Biochemist: The target is a response regulator transcription factor from an unclassified Streptomyces, possibly one domain of it: MDLENGGSGQGGEQFVSMLTPRERQVLNGIKEGYSNRMVGRVLGISECTVKVHLHSIFIKLGATSRTEAVVAGIRSGCISLH

The starting binder is a nanobody, numbered sequentially along its chain: QVQLQESGGGLVQAGGSLRLSCKASGITFSTYIMTWYRQAPGKERELVALINQASLTTTVDSVKGRFTISRDNVQNTVYLEMNNLKPEDTAVYYCNAVNLALSLRYWGQGTQVTVSS

A model of the two together, with the target as the first chain:
């Protein structure tokens, strides 16, 4: 992870701020079990745009699957378990 | 405190109709995505229909053309109009409210729908 970006004043737990608000909404939709198309419909964006966000989320969280991304997001505090 | 209260379930003959309602309290209803799910005995819970904050809807193929989801933001209520009901629609139907920006999710207690042949 890019500890340098989040290291100042906050220690090694800085990547909570690495997801944009839109990326967090997308990941929350994935957590709810929504398909990419459904995430797009609920957020008013294209399925293609959802895929772009997911790509970025996977990179930021070091994830290789939707389930791994949700788990990583919860563990890092980017999204809530509830 | 947040409450989602479903009503309108019951026993109906195949081909019949029911209207489910879910009244929400304790949330800013207009900012929530509202969804109906159902769970038949021995099966996993499945999404049936969803309506977002702008009243855009999605329904699953198995109920497309028969079920219609709608919302009334004045009455804080989401509805599921179910027409041409079939025995395979028999399930407990659950109301679900989600705010993706706030990472909040709530469930109702469920209402039984039983469709007899």
């Amino acid at each position: 992870m890019d500890l340098e970006n989040g290291g100042s004043g906050q220690g090694g737990e800085q990547f909570v701020s690495m997801l944009t608000p839109r990326e967090r909404q997308v990941l929350n939709g994935i957590k709810e079990g929504y398909s990419n198309r459904m995430v797009g419909r609920v957020l008013g964006i294209s399925e293609c745009t959802v895929k772009v966000h997911l790509h970025s989320i996977f990179i930021k969280l070091g994830a290789t699957s939707r389930t791994e991304a949700v788990v990583a997001g919860i563990r890092s505090g980017c999204i809530s378990l509830h | 405190q947040v409450q989602l209260q479903e009503s309108g379930g019951g026993l109906v003959q195949a081909g019949g109709s029911l209207r489910l309602s879910c009244k929400a309290s304790g949330i800013t209803f207009s900012t929530y995505i509202m969804t109906w799910y159902r769970q038949a005995p021995g099966k996993e819970r499945e999404l049936v229909a969803l309506i977002n904050q702008a009243s855009l809807t999605t329904t699953v193929d198995s109920v497309k053309g028969r079920f219609t989801i709608s919302r009334d933001n004045v009455q804080n209520t989401v509805y599921l109009e179910m027409n041409n009901l079939k025995p395979e629609d028999t399930a407990v139907y659950y109301c679900n409210a989600v705010n993706l920006a706030l990472s909040l999710r709530y469930w109702g207690q469920g209402t039984q729908v039983t469709v007899s042949s």

Structural biologist: All structures here are computer models, and every effect on binding is predicted from them, not measured.

Biochemist: What does L to P at position 56 do in the binder's CDR2?

Structural biologist: L56 only grazes target R41. The predicted effect is negative. Proline makes no lasting contact, and its rigid backbone may suit this loop poorly.

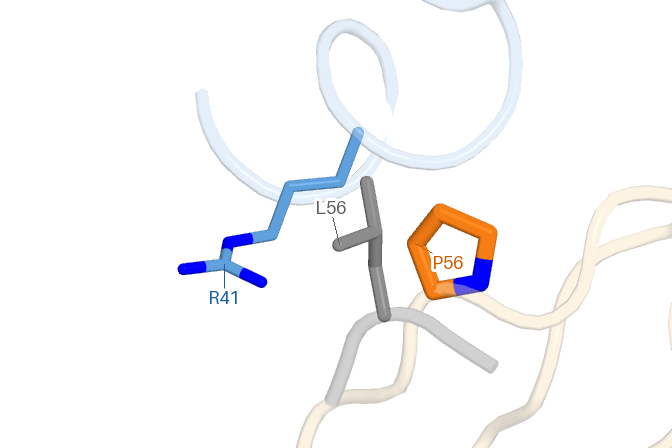
L to P at position 56 near target R41, with the old side chain gray, the new one orange and the target blue. Here and below, any dashes link polar atoms that lie close in one sampled model; some don't hold up in repeat predictions, and the text doesn't count them.

Biochemist: And I to L at position 33 with N to Y at position 52?

Structural biologist: Both residues rest against target V42, and binder N52 hydrogen-bonds to the target backbone at R41 and V42. Predicted binding is much weaker, with no reliable placement of the binder. Tyrosine may be too large to reproduce those bonds, but either substitution could be responsible.

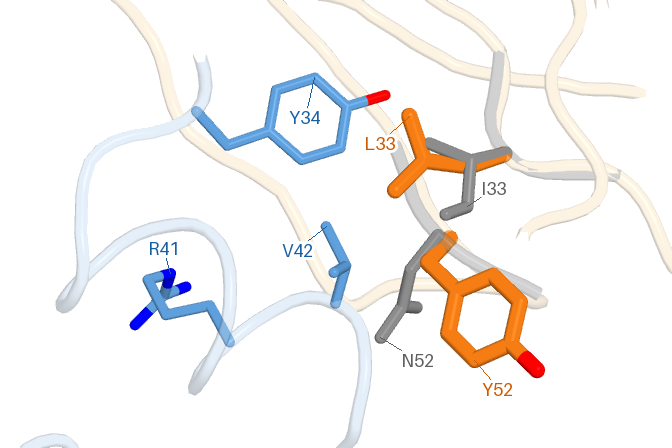
I to L at position 33 and N to Y at position 52, near target Y34, R41 and V42.

Biochemist: What about S to D at position 55?

Structural biologist: This CDR2 serine has no persistent target contact. Predicted binding is essentially unchanged. Aspartate finds no partner either, which probably explains the indifference. The parent sequence keeps serine.

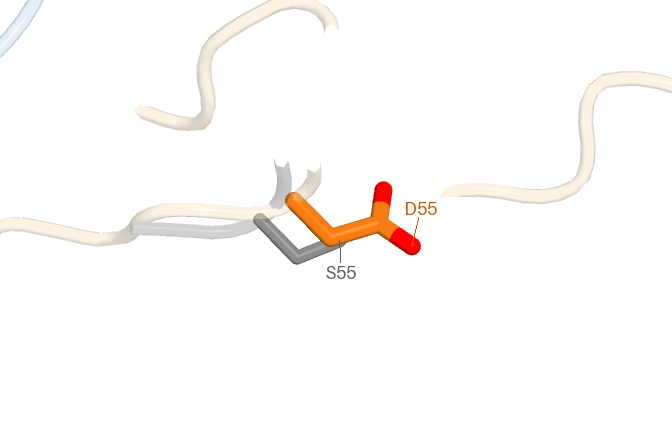
S to D at position 55, with no target residue close enough to draw.

Biochemist: In CDR3, how does L to G at position 100 fare with R to Y at position 105?

Structural biologist: L100 nestles against target Q25, N28, G29 and Y34, and its backbone hydrogen-bonds to N28. Binder R105 forms a salt bridge with target E32. The pair is computed to be highly unfavorable, and no dependable complex emerges. Losing both leucine's packing and the charge pair is a plausible cause.

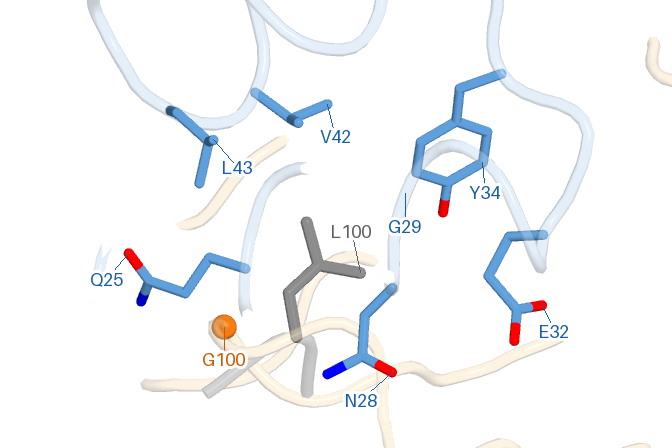
L to G at position 100, near target Q25, N28, G29 and Y34.

Biochemist: And S to T at position 103?

Structural biologist: S103, in CDR3, hydrogen-bonds to target N28 and the backbone of target S80. The substitution is predicted to weaken binding greatly, leaving the binder's placement uncertain. Threonine retains the hydroxyl, so its extra methyl may crowd the site or turn that hydroxyl away from its partners.

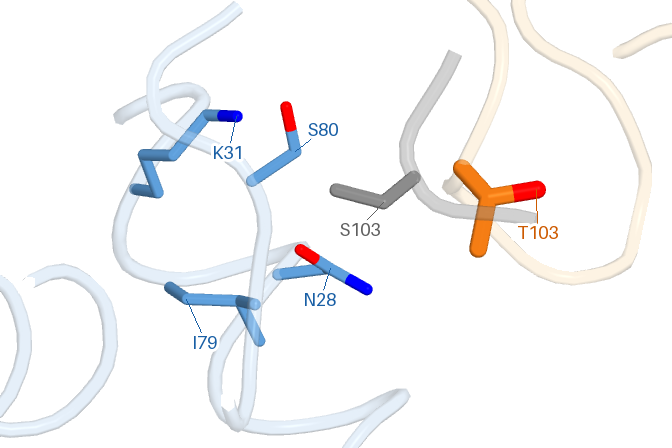
S to T at position 103, near target N28 and S80.

Biochemist: What happens with L to I at position 50?

Structural biologist: L50, in CDR2, lies against target Y34 and V42. Predicted binding is stronger, so I50 enters the parent sequence. Isoleucine touches the same residues, while binder Y37 gains a hydrogen bond to the backbone of target E32. The different branching may let the binder settle a little differently.

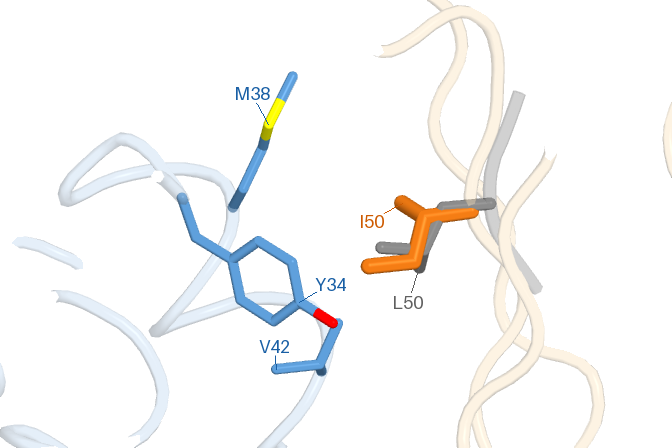
L to I at position 50, near target Y34, M38 and V42.

Biochemist: How about R to D at position 105?

Structural biologist: R105 pairs with target E32, though it also sits near the positive target K31. The predicted effect is strongly negative, and the model finds no convincing arrangement. Aspartate probably replaces attraction to E32 with repulsion.

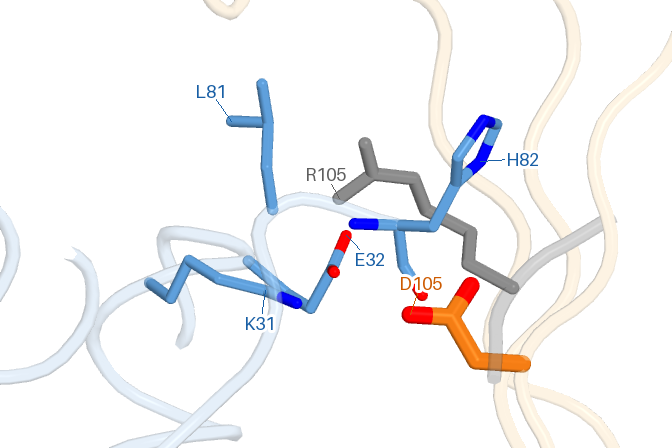
R to D at position 105, near target K31 and E32.

Biochemist: This round combines I to Y at position 33 with V to D at position 98. What follows?

Structural biologist: I33, in CDR1, touches target V42, and V98, in CDR3, touches target E32. Together they are predicted to weaken binding severely. No trustworthy contacts emerge, but tyrosine could crowd V42, aspartate could repel E32, or both.

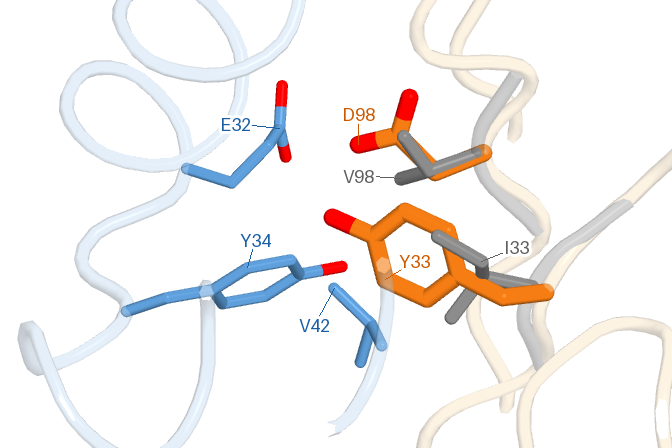
I to Y at position 33 and V to D at position 98, near target E32, Y34 and V42.

Biochemist: And T to V at position 58?

Structural biologist: T58, in CDR2, hydrogen-bonds to target R41. The predicted effect is about neutral, so threonine stays. Valine lies against target M38 and R41, while binder N52 loses its bond to the R41 backbone. Added nonpolar contact may roughly offset the lost hydrogen bonds.

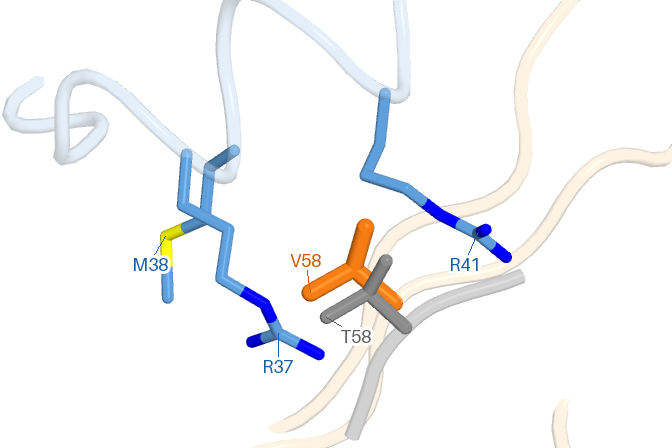
T to V at position 58, near target M38 and R41.

Biochemist: What of I to L at position 50 with N to W at position 52?

Structural biologist: I50 contacts target Y34 and V42, and N52 bonds to the target backbone at R41 and V42. This is computed to be very unfavorable, with no settled binding geometry. Leucine is accommodated in the starting design, so suspicion falls on tryptophan, which may not fit where a small amide meets the backbone.

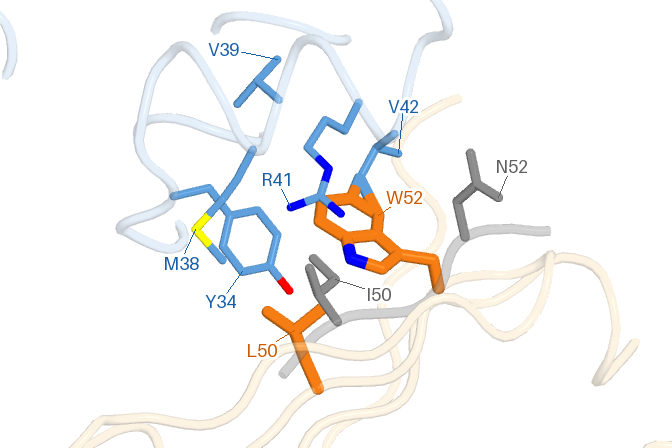
I to L at position 50 and N to W at position 52, near target Y34, R41 and V42.

Biochemist: What does L to H at position 100 do?

Structural biologist: Leucine occupies the patch formed by target Q25, N28, G29 and Y34. Predicted binding is weaker. The binder docks differently, with H100 against target L61, A72 and S76, suggesting that a polar ring suits the original patch poorly.

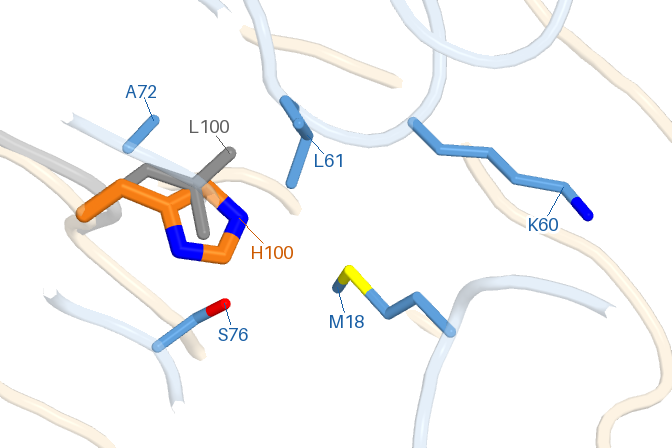
L to H at position 100 near target L61, A72 and S76, with the parent binder overlaid on the variant's pose.

Biochemist: And L to F at position 100?

Structural biologist: This replaces the same leucine, beside target N28 and G29. The predicted effect is sharply negative, and the binder cannot be placed reliably. Hydrophobicity alone seems insufficient, and the patch probably needs leucine's size and branched shape.

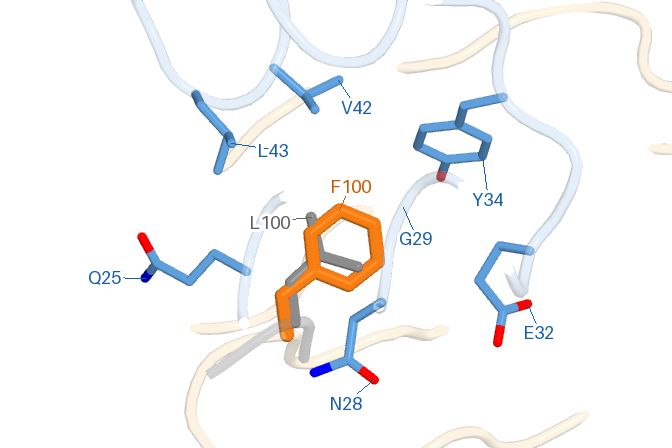
L to F at position 100, near target Q25, N28, G29 and Y34.

Biochemist: How does V to Y at position 98 fare?

Structural biologist: V98 sits against target E32. Tyrosine is predicted to weaken binding greatly. No credible complex results, perhaps because the ring overfills a space suited to valine.

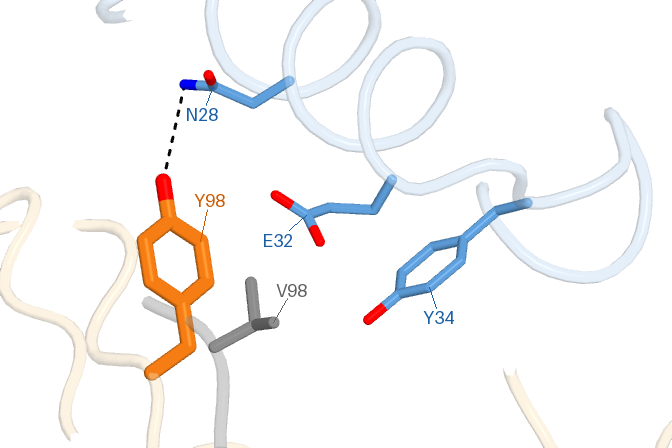
V to Y at position 98, near target N28, E32 and Y34.

Biochemist: What about I to R at position 50 with L to D at position 56?

Structural biologist: I50 meets target Y34 and V42, and in this parent sequence L56 leans on target R41. Predicted binding is far weaker, with no clear docking. Aspartate might in principle pair with R41, but burying arginine against a nonpolar patch could be costly. Their effects cannot be separated here.

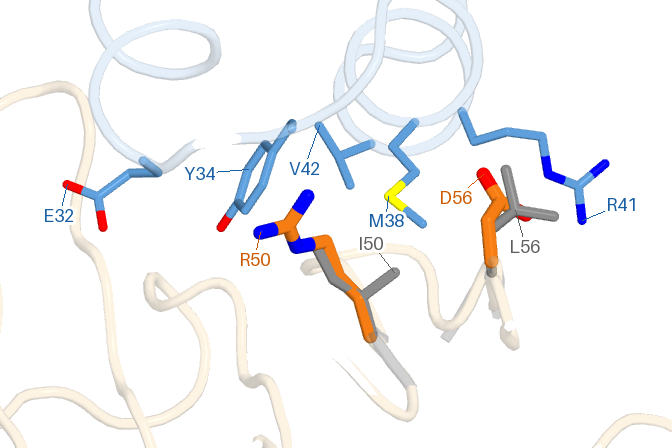
I to R at position 50 and L to D at position 56, near target Y34, R41 and V42.

Biochemist: And L to A at position 100 with R to K at position 105?

Structural biologist: L100 fills the patch around target N28, and R105 pairs with target E32. The combination is computed to be strongly unfavorable, and its contacts are unresolved. Lysine preserves the charge, so alanine's smaller surface is a tempting explanation, though neither substitution is isolated.

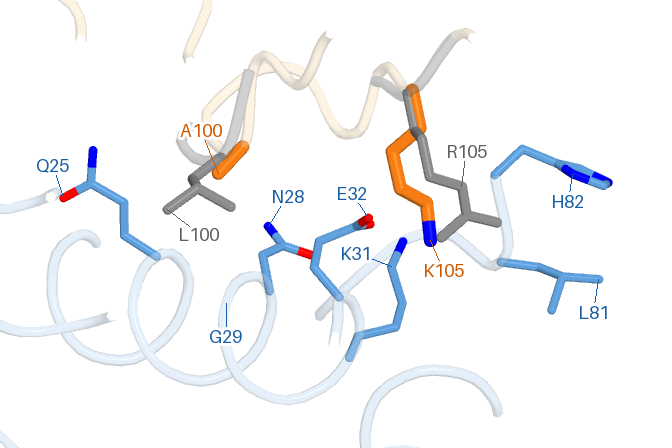
L to A at position 100 and R to K at position 105, near target N28, K31 and E32.

Biochemist: What about T to I at position 58 with R to S at position 105?

Structural biologist: T58 hydrogen-bonds to target R41, while R105 bridges to target E32 near K31. The predicted effect is positive, and both join the parent sequence. I58 rests against target M38 and R41, and S105 hydrogen-bonds to E32. Binder T35 gains a hydrogen bond to target Y34, while binder L100 loses contact with Y34 and binder N52 loses its bond to the R41 backbone. Serine may engage E32 without repelling K31, and isoleucine may add nonpolar contact, but neither can take sole credit.

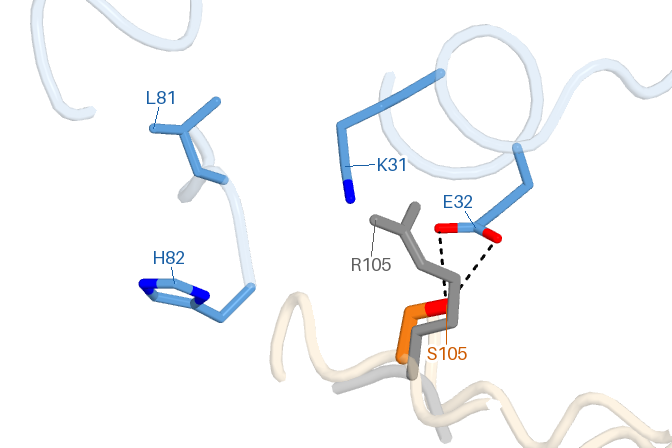
R to S at position 105, near target K31, E32 and H82.

Biochemist: And T to L at position 35?

Structural biologist: T35, in CDR1, now hydrogen-bonds to target Y34. Predicted binding is much weaker, with no well-defined complex. Leucine lacks the hydroxyl and is larger, so it may crowd the tyrosine.

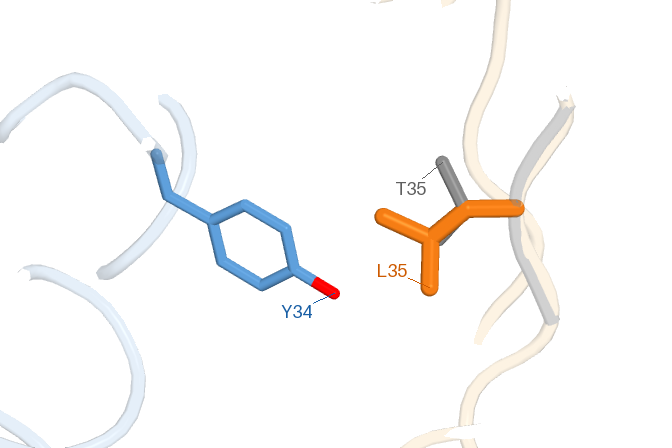
T to L at position 35, near target Y34.

Biochemist: This round pairs L to F at position 100 with S to K at position 105. What happens?

Structural biologist: L100 here touches target Q25, N28, G29 and L43, and S105 bonds to target E32. The pair is predicted to weaken binding severely, and the placement is unreliable. Phenylalanine alone has a similar effect in an earlier round and may suffice, leaving lysine's share unknown.

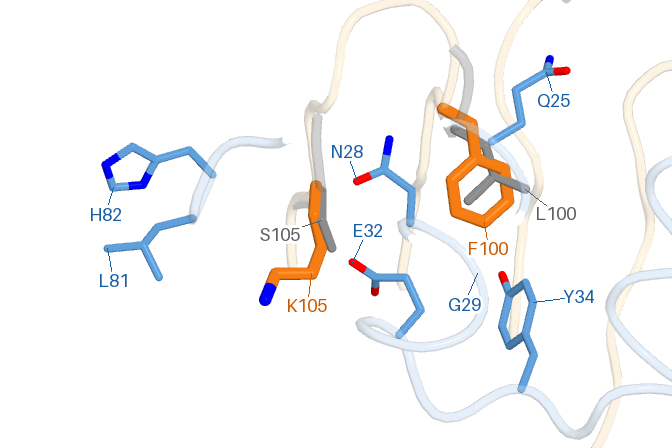
L to F at position 100 and S to K at position 105, near target N28, G29 and E32.

Biochemist: What does I to L at position 50 do on its own?

Structural biologist: I50 now contacts target Y34, M38 and V42. The substitution is computed to be favorable and is kept. Leucine touches Y34 and V42, binder L100 regains contact with Y34, and binder T35 loses its bond to it. The preference at position 50 has reversed, presumably because of the changes at 58 and 105, though the contacts do not clearly explain why.

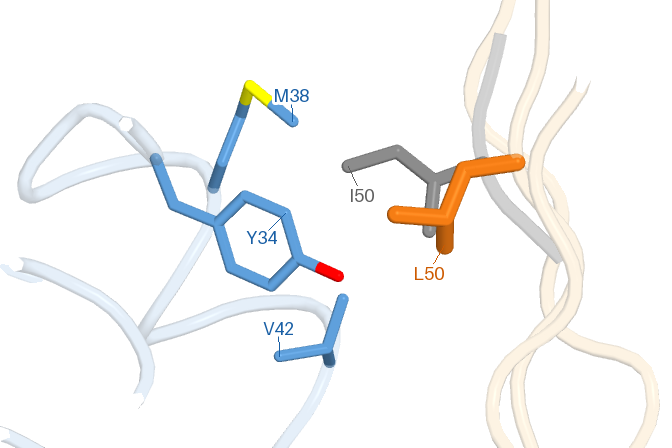
I to L at position 50, near target Y34, M38 and V42.

Biochemist: Which design is best overall?

Structural biologist: The predictions favor this one: QVQLQESGGGLVQAGGSLRLSCKASGITFSTYIMTWYRQAPGKERELVALINQASLTITVDSVKGRFTISRDNVQNTVYLEMNNLKPEDTAVYYCNAVNLALSLSYWGQGTQVTVSS

It differs from the start only by T to I at position 58 and R to S at position 105. Its predicted binding is far stronger, and its interface is modelled with confidence.

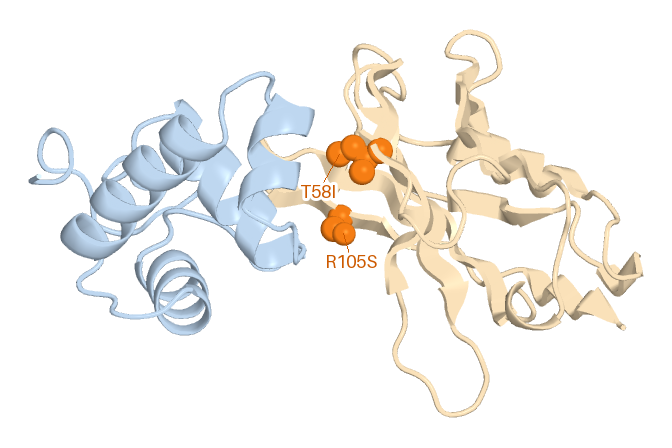
The whole final complex, with the target pale blue, the binder pale orange and side chains that differ from the start as orange spheres.

Biochemist: What does this target want from a binder?

Structural biologist: The predictions favor medium-sized aliphatic side chains along its helical face. Binder L100 fits against target Q25, N28 and Y34, and binder V98 against target E32. Binder I33, L47, L50, L56 and I58 cover target Y34, M38, R41 and V42, with the choice of leucine or isoleucine at 50 depending on context.

Around that core, they favor small hydrogen-bonding residues: binder N52 for the target's V42 backbone, S103 for target N28, and S105 for target E32 and, backbone to backbone, target H82. A salt bridge from position 105 appears dispensable.

They disfavor rings at 98 and 100, proline at 56, leucine at 35, threonine at 103 and aspartate at 105. Aromatics at 33 or 52, charges at 50, 56 or 98, and very small residues at 100 also look risky, although that evidence comes only from paired substitutions.